# Fitting antibody loops to a PqqD family protein

This site posed a mixed chemical problem: its helices placed leucine and methionine beside acidic side chains, while its strands offered both nonpolar surface and backbone groups for hydrogen bonding. An antibody had to cover the greasy parts without stranding the polar ones.

The target was a PqqD family protein from Betaproteobacteria: MKSAKLKLRPHVRLETDAEGKGGMMLDTQSGTICACNESAWASLKALKRGADADALAKGLTTIFEVDPDTARKDVLALVGELQLMDLLEQK

The starting antibody Fv was: VH: EVQLVESGGGLVQPGRSLRLSCAASGFSFRDFAMHWVRQVPGKGLEWVSGIDKDGTTTGYVKSVKGRFTISRDNAKNSLYLQMNSLRAEDTALYYCVKEDYFPGLQYFHLSWGQGTLVTVSS VL: DIQMTQSPSTLSASVGDRVTITCRASQSIDDKLAWYQQKPGKAPKFLIYKASILHRGTPSRFSGSGDGTEFSLTISSLQPDDFATYYCLEYYTDSLTFGQGTKVEIK

Backbone model:
């Protein structure tokens, strides 16, 4: 019941860098460009298709050397940033 | 659309007080740090004061500390600067400034109002 | 307290010139450096943040570089719209420190 699906709005584009390990987020409506950190980038890719916060946090613990509580805090912080920038789909 | 509208500037004598106001709209005011930045006509920009989103942490440039007080009212979407013991060197255009800082997204931006002019002269 | 020093204070140039403005911080600010453009009577306009990331509306002739204490803004081919004053700004701490500005004028 608490696992709300989160998804980036369709006009948010992810531009992978040449090495494929990171990239930039572009909001094509506002023109905003963000140079996301590595953990944020991993979560953004999942959010392009849709994911809940628990799935994002589990993904971070799988990819990085981070404990589950830290992963969850980082995910919630990123989701908050995306909400403040109006980059998540409304349900 | 972010809108920041300053008011309360004017001509005052040295030693007097003014209270500047900034009306904010187009964004969730309570979620952002705010600043006052001033500019002497024909000169550069100077940070004056800042306040965090809940109003518990404030900062001031040395020349105004003890004389100026920054505050906010999140219910009214308003930022304030109480300016006491005004001096001639406080003469400037005062900007209300919204800070966007998102460390996860590694993003930074300032949104500016049009400014309100304060002139301190005998 | 961090001090930001820009050079030069004034720069005379012609349309088409390559222009470089520098900014030096008194201590390391990592890449927490922004550039703003200002024309008379107007509020500053956002150009670059994180030392080198262009705002989408910033023309591609603008570029930024640097890390630590030494930063630069380059305009590869100066256009008439580019005659303005440019400010660097550090956002490493909770206060915001501006450089003193560089005025770019017609030669």
């Amino acid at each position: 019941m608490k696992s709300a699906k989160l998804k980036l709005r369709p006009h948010v584009r992810l531009e992978t860098d040449a090495e494929g390990k990171g990239g930039m987020m572009l909001d094509t409506q506002s023109g905003t460009i963000c140079a996301c950190n590595e953990s944020a980038w991993a979560s953004l890719k999942a959010l392009k298709r849709g994911a809940d916060a628990d799935a994002l946090a589990k993904g971070l613990t799988t990819i990085f050397e981070v404990d589950p509580d830290t992963a969850r805090k980082d995910v919630l912080a990123l989701v908050g940033e995306l909400q403040l920038m109006d980059l998540l789909e409304q349900k | 659309e972010v809108q920041l509208v300053e008011s309360g500037g004017g001509l005052v004598q040295p030693g007097r007080s003014l209270r500047l106001s900034c009306a904010a709209s187009g964004f969730s005011f309570r979620d952002f740090a705010m600043h006052w930045v001033r500019q002497v006509p024909g000169k550069g920009l100077e940070w004056v004061s800042g306040i965090d989103k809940d109003g518990t942490t404030t900062g001031y440039v040395k020349s105004v500390k003890g004389r100026f007080t920054i505050s906010r009212d999140n219910a009214k979407n308003s930022l304030y600067l109480q300016m006491n013991s005004l001096r001639a060197e406080d003469t400037a255009l005062y900007y209300c400034v919204k800070e966007d800082y998102f460390p996860g997204l590694q993003y930074f931006h300032l949104s500016w109002g049009q400014g309100t002019l304060v002139t301190v002269s005998s | 307290d961090i001090q930001m020093t820009q050079s030069p204070s004034t720069l005379s140039a012609s349309v088409g010139d390559r222009v470089t403005i520098t900014c030096r911080a008194s201590q390391s600010i990592d890449d927490k450096l922004a550039w703003y453009q200002q024309k008379p009577g107007k509020a500053p306009k956002f150009l670059i943040y994180k030392a080198s990331i262009l705002h989408r509306g910033t023309p591609s002739r603008f570029s930024g570089s640097g890390d630590g204490t030494e930063f630069s803004l380059t305009i590869s081919s100066l256009q008439p719209d580019d005659f303005a004053t440019y400010y660097c700004l550090e956002y490493y701490t909770d206060s915001l420190t501006f450089g003193q500005g560089t005025k770019v004028e017609i030669k």

Numbering is sequential along each chain. All structures and outcomes came from structure prediction, and no binding was measured.

Initially, heavy-chain CDR-H3 spanned the target's strands and the helix bearing E81, CDR-H1 touched target L84, and light-chain CDR-L2 lay along the strands. Each mutant was made from the running best and compared with it.

## Heavy-chain Q106V

Q106V gave a poorer predicted binder. In CDR-H3, valine kept glutamine's contacts with target A35 and N37 and added C36, but light-chain K50 lost target A35 and light-chain I53 lost target M24. Those losses may have outweighed the gains, which included a hydrogen bond from light-chain R56 to the target S30 backbone.

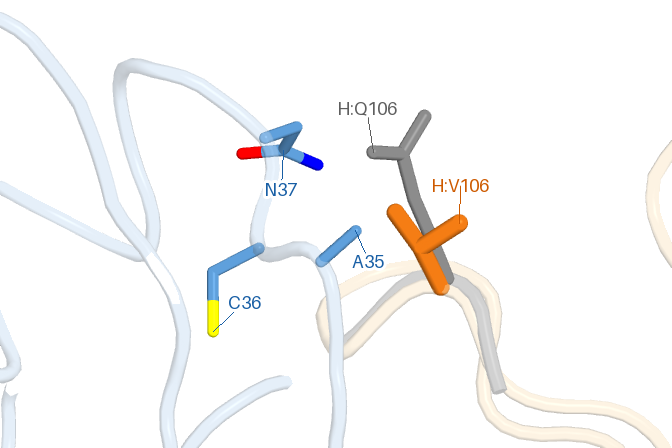
Heavy-chain Q106V, with the old side chain gray, the new one orange, and target A35, C36 and N37 blue. The close-ups each come from a single predicted structure, whose polar contacts are dashed; some don't hold up in repeat predictions, and the text doesn't count them.

## Heavy-chain F102Y and light-chain R56T

This pair was predicted to be deleterious. Tyrosine in CDR-H3 covered target E81, L84 and M85 as phenylalanine had, while threonine in CDR-L2 stayed against target G31 and hydrogen-bonded to its backbone. The contacts did not explain the decline.

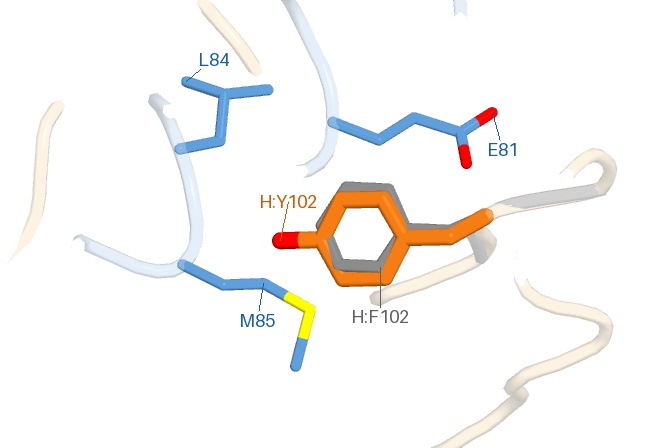
Heavy-chain F102Y beside target E81, L84 and M85.

## Heavy-chain L105Y

The L105Y mutant was predicted to bind much more weakly. This CDR-H3 leucine had nestled among target M25, C34, L78, E81 and L82, between strands and helix. With tyrosine, the antibody could not be placed reliably, suggesting that a bulky, polar-tipped ring suited this largely nonpolar pocket poorly.

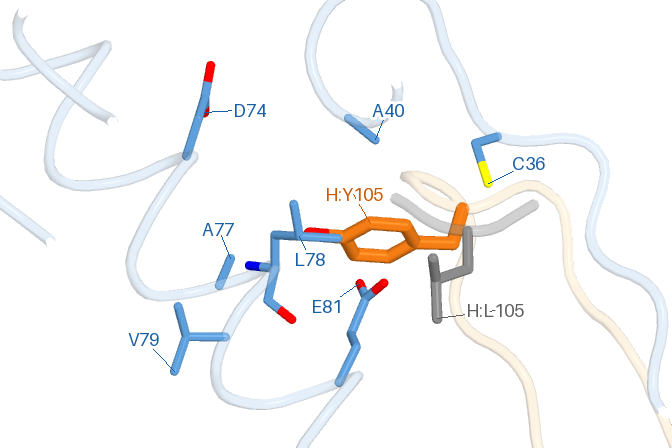
Heavy-chain L105Y overlaid on the earlier pose, near target C36, A40, L78 and E81.

## Light-chain H55M

H55M was predicted to be neutral. Neither histidine nor methionine at this CDR-L2 position touched the target consistently, and the starting design remained the running best.

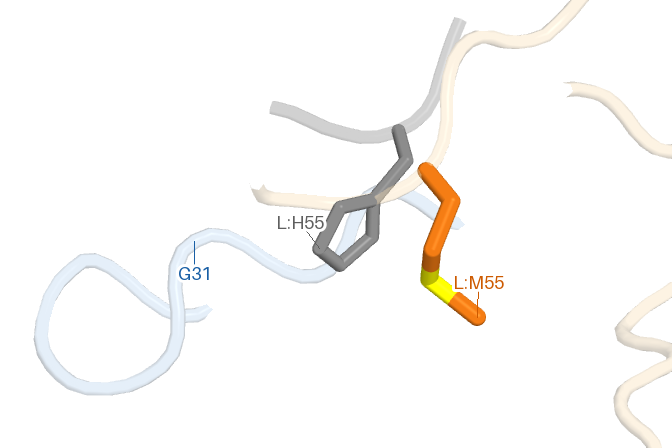
Light-chain H55M near target G31.

## Heavy-chain D31E and G104K

Together, D31E and G104K made a better predicted binder, and both were carried forward. Glutamate in CDR-H1 touched target L84 just as aspartate had. In CDR-H3, lysine gave up glycine's backbone hydrogen bond to target N37 but kept the one to E81. Its side chain lay along target D74, A77, L78 and E81, forming a salt bridge with D74. That new helix coverage was a plausible cause, although the substitutions were not tested separately.

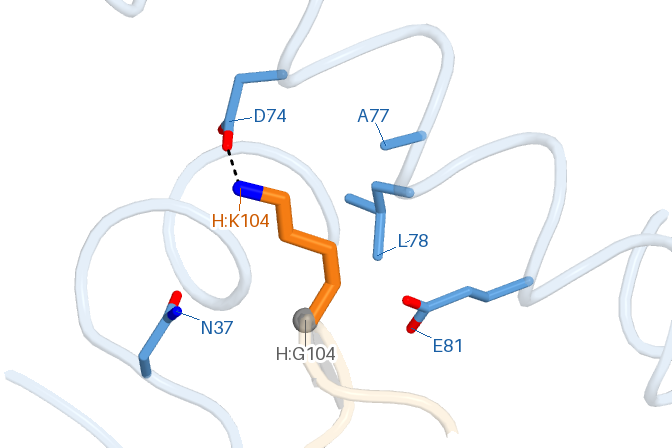
Heavy-chain G104K with target N37, D74, A77, L78 and E81.

## Heavy-chain K104M

The K104M mutant was predicted to bind more tightly and became the running best. Methionine retained lysine's helix packing and backbone hydrogen bond and also reached target A40. The salt bridge disappeared, as did a hydrogen bond from heavy-chain Q106 to the target N37 backbone. Packing therefore seemed to matter more than charge, perhaps because methionine is cheaper to remove from water.

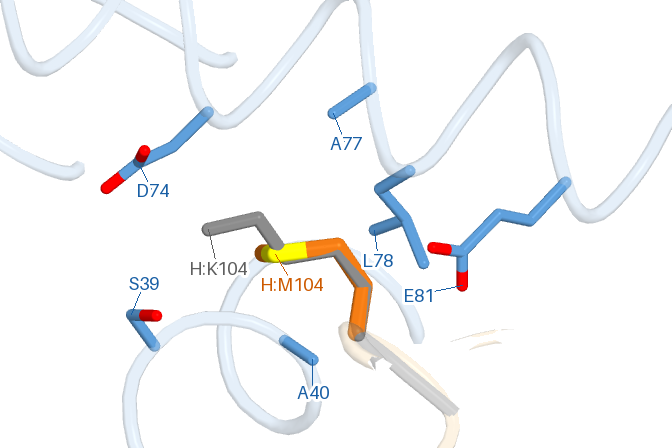
Heavy-chain K104M among target A40, D74, A77, L78 and E81.

## Heavy-chain F102R and light-chain I53M

Combining F102R with I53M was predicted to be strongly deleterious. Arginine kept target E81 and M85 but lost L84, which also lost its contact with heavy-chain F32. In CDR-L2, methionine added target I33 to isoleucine's contacts with M24 and A35. Uncovering the nonpolar target L84 may have been costly, but neither substitution could be blamed alone.

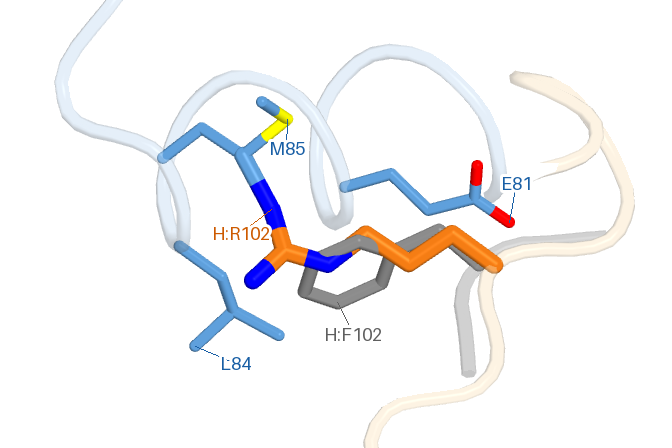
Heavy-chain F102R beside target E81, L84 and M85.

## Heavy-chain M104N and L105W

This double mutant was a far poorer predicted binder. Asparagine added a hydrogen bond to target E81 but lacked methionine's reach to A40, D74 and A77. Tryptophan extended leucine's contacts to target C36, A40, L44 and M85, yet lost the backbone hydrogen bond to E81. Light-chain K50 and I53 both came away from target A35. The large ring may have shifted the interface, although the shorter, polar asparagine could also have been responsible.

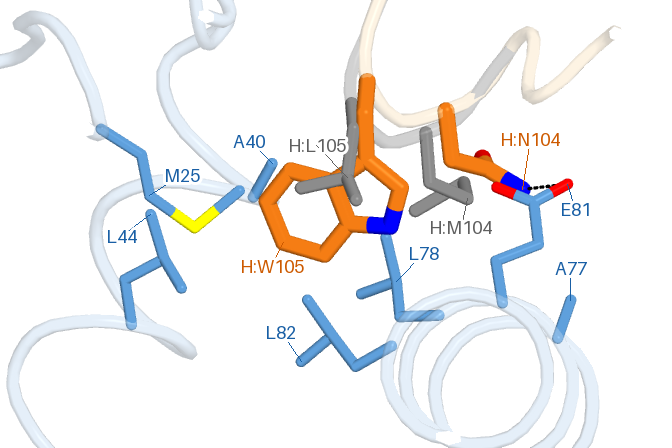
Heavy-chain M104N and L105W with target M25, A40, L44, L78 and E81.

## Heavy-chain Y107H and light-chain R56Y

With Y107H and R56Y, the antibody was predicted to bind more weakly. Histidine in CDR-H3 preserved tyrosine's contacts with target T32 and C34. The new light-chain tyrosine stayed on target G31 without arginine's hydrogen bond to the S30 backbone, and heavy-chain F32 lost target L84. Either loss might have contributed.

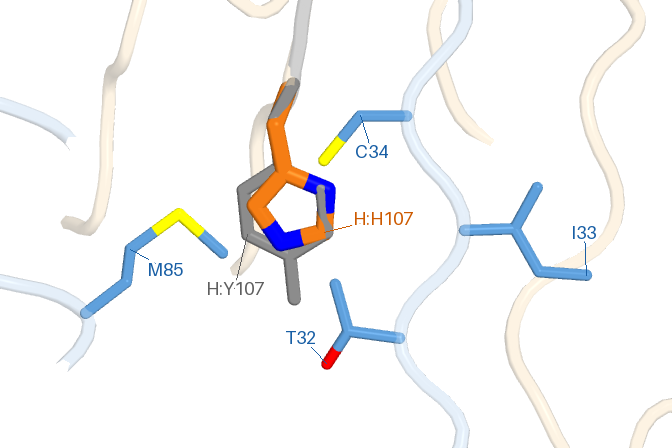
Heavy-chain Y107H near target T32, I33, C34 and M85.

## Light-chain H55D

Predicted binding was essentially unchanged by H55D. Like histidine and methionine, aspartate found no consistent partner on the target, which probably explained why its charge was tolerated.

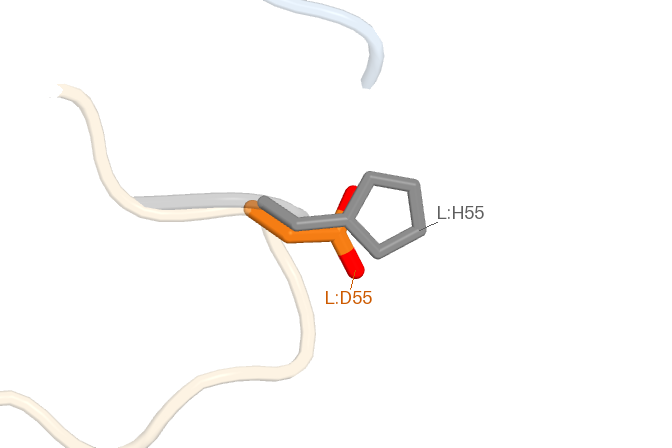
Light-chain H55D, with no target residue close enough to draw.

## Heavy-chain F32Y

F32Y was predicted to be neutral. Phenylalanine in CDR-H1 had rested against target L84, whereas tyrosine only grazed it, suggesting that this particular contact contributed little.

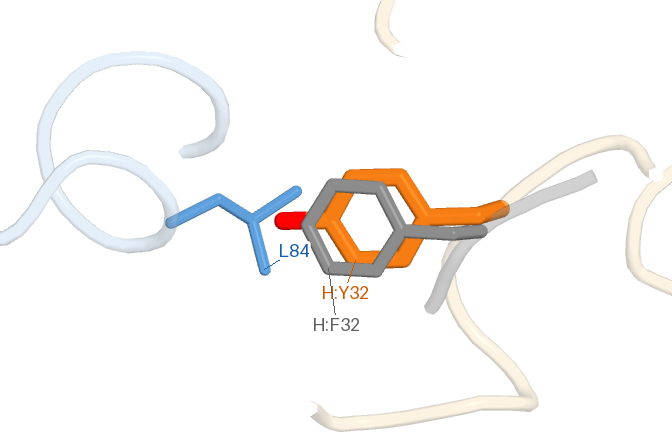
Heavy-chain F32Y beside target L84.

## Light-chain S95R

The S95R mutant was a comparable predicted binder and was not kept. Neither residue at this CDR-L3 position engaged the target steadily, although heavy-chain Y107 picked up a contact with target M85.

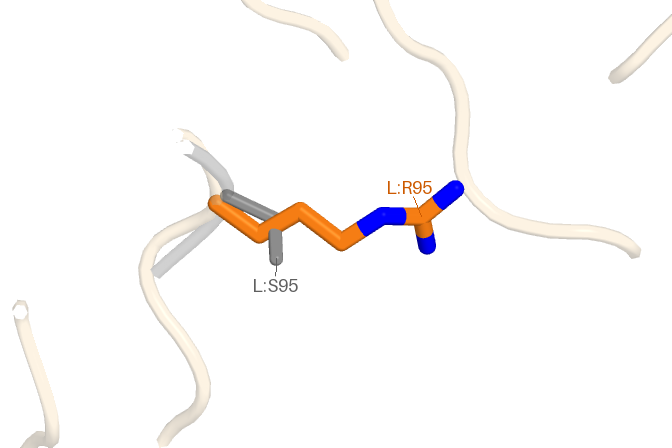
Light-chain S95R, with no target residue within drawing range.

## Light-chain L54S

L54S was predicted to be beneficial and joined the running best. Both leucine and serine merely brushed target I33, and the contact changes lay elsewhere. Heavy-chain Q106 hydrogen-bonded to the target A35 backbone, light-chain H55 did likewise with target S30, and heavy-chain Y107 reached target M85, while light-chain K50 left target A35. The smaller, polar residue may have let CDR-L2 and neighbouring CDR-H3 settle differently.

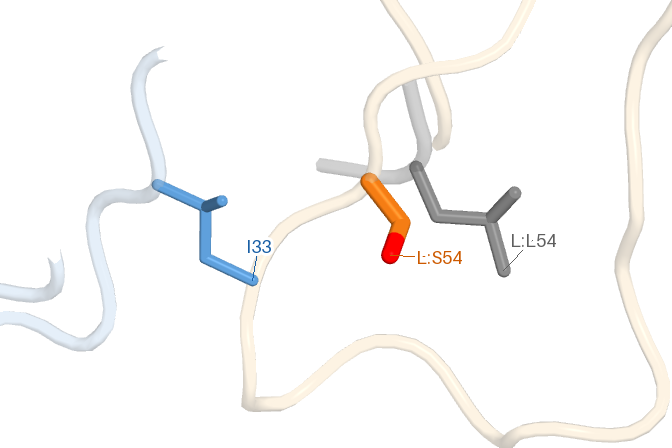
Light-chain L54S near target I33.

## Heavy-chain M104G

Restoring glycine produced a much poorer predicted binder. The backbone hydrogen bond with target N37 returned, but side-chain packing against D74, A77, L78 and E81 vanished. Heavy-chain Q106 traded its hydrogen bond for packing on target A35, C36 and N37, and light-chain H55 lost target S30 and G31. Because heavy-chain E31 remained, this mutant isolated the importance of the methionine side chain.

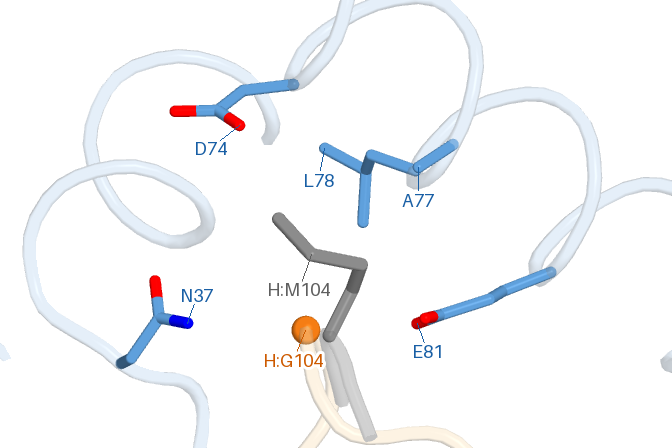
Heavy-chain M104G with target N37, D74, A77, L78 and E81.

## Light-chain I53R

I53R was predicted to be highly deleterious. Isoleucine had covered target I33 and A35; arginine kept A35 and hydrogen-bonded to its backbone but lost I33. The contacts gained with light-chain L54S also disappeared. A long, charged side chain apparently fitted this nonpolar strand surface less well than a compact, branched one.

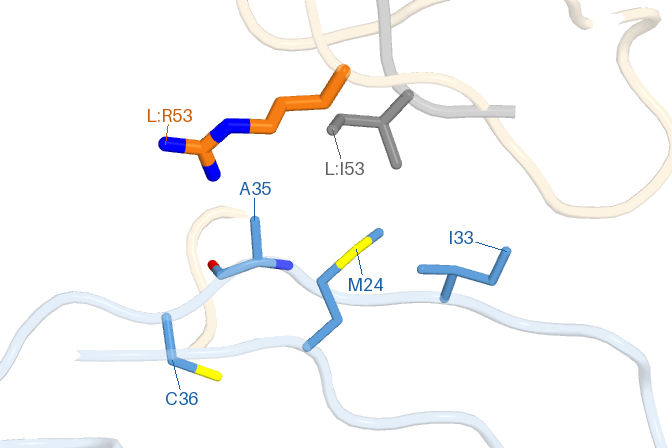
Light-chain I53R among target M24, I33, A35 and C36.

## Heavy-chain M104Y and L105D

The mutant carrying M104Y and L105D was predicted to bind far more weakly. No dependable complex emerged, so its contacts could not be read. Aspartate would have put a charge where leucine met target M25, L78 and L82, close to acidic E81, and tyrosine might not have followed the helix as flexible methionine did. Their effects could not be separated.

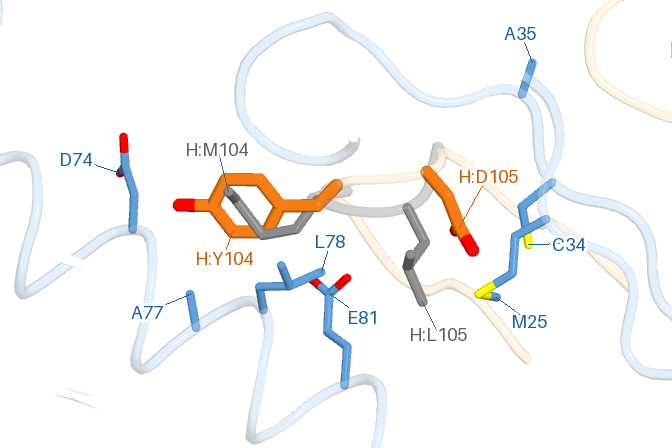
Heavy-chain M104Y and L105D overlaid on the earlier pose, near target M25, D74, L78 and E81.

## The resulting design and what the predictions favored

The overall best carried heavy-chain D31E and G104M with light-chain L54S. It was a far better predicted binder than the start, with a confidently modelled interface.

Its sequence was: VH: EVQLVESGGGLVQPGRSLRLSCAASGFSFREFAMHWVRQVPGKGLEWVSGIDKDGTTTGYVKSVKGRFTISRDNAKNSLYLQMNSLRAEDTALYYCVKEDYFPMLQYFHLSWGQGTLVTVSS VL: DIQMTQSPSTLSASVGDRVTITCRASQSIDDKLAWYQQKPGKAPKFLIYKASISHRGTPSRFSGSGDGTEFSLTISSLQPDDFATYYCLEYYTDSLTFGQGTKVEIK

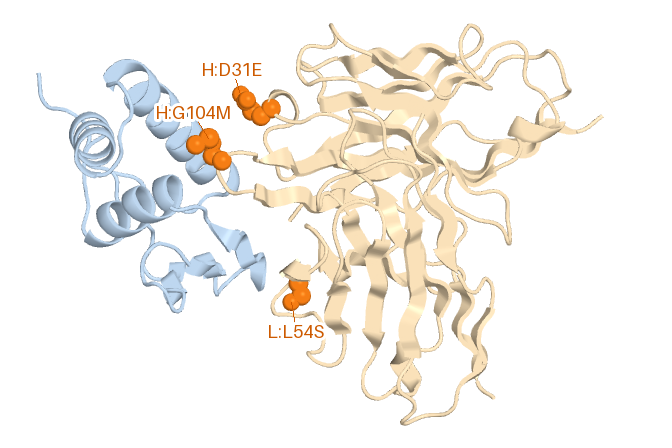
The final complex, with the target pale blue, the antibody pale orange, and side chains that differ from the start as orange spheres.

The predictions favored a nonpolar CDR-H3 core. Heavy-chain position 104 did best with a long, flexible, uncharged side chain along target D74, A77, L78 and E81. Heavy-chain L105 fitted against target M25, L78 and L82, and the backbones of both loop residues hydrogen-bonded to target E81. Aromatic rings flanked them, with heavy-chain F102 on target E81, L84 and M85, and heavy-chain Y107 on target T32, C34 and M85, although neither was changed alone. Heavy-chain E31 touched target L84, but its own value remained unknown.

Along the strands, the models favored compact nonpolar packing from light-chain I53, surrounded by hydrogen bonds to the target backbone. Heavy-chain Q106 bonded to target A35, and light-chain Y49, H55 and R56 to target I33, S30 and G31, respectively. Serine at light-chain position 54 appeared to help indirectly.

The predictions argued against glycine at heavy-chain 104, tyrosine at heavy-chain 105, valine at heavy-chain 106 and arginine at light-chain 53. Paired substitutions also cast doubt on tryptophan or aspartate at heavy-chain 105 and arginine at heavy-chain 102. Overall, they favored keeping well-fitted nonpolar side chains over trading them for an extra hydrogen bond or salt bridge.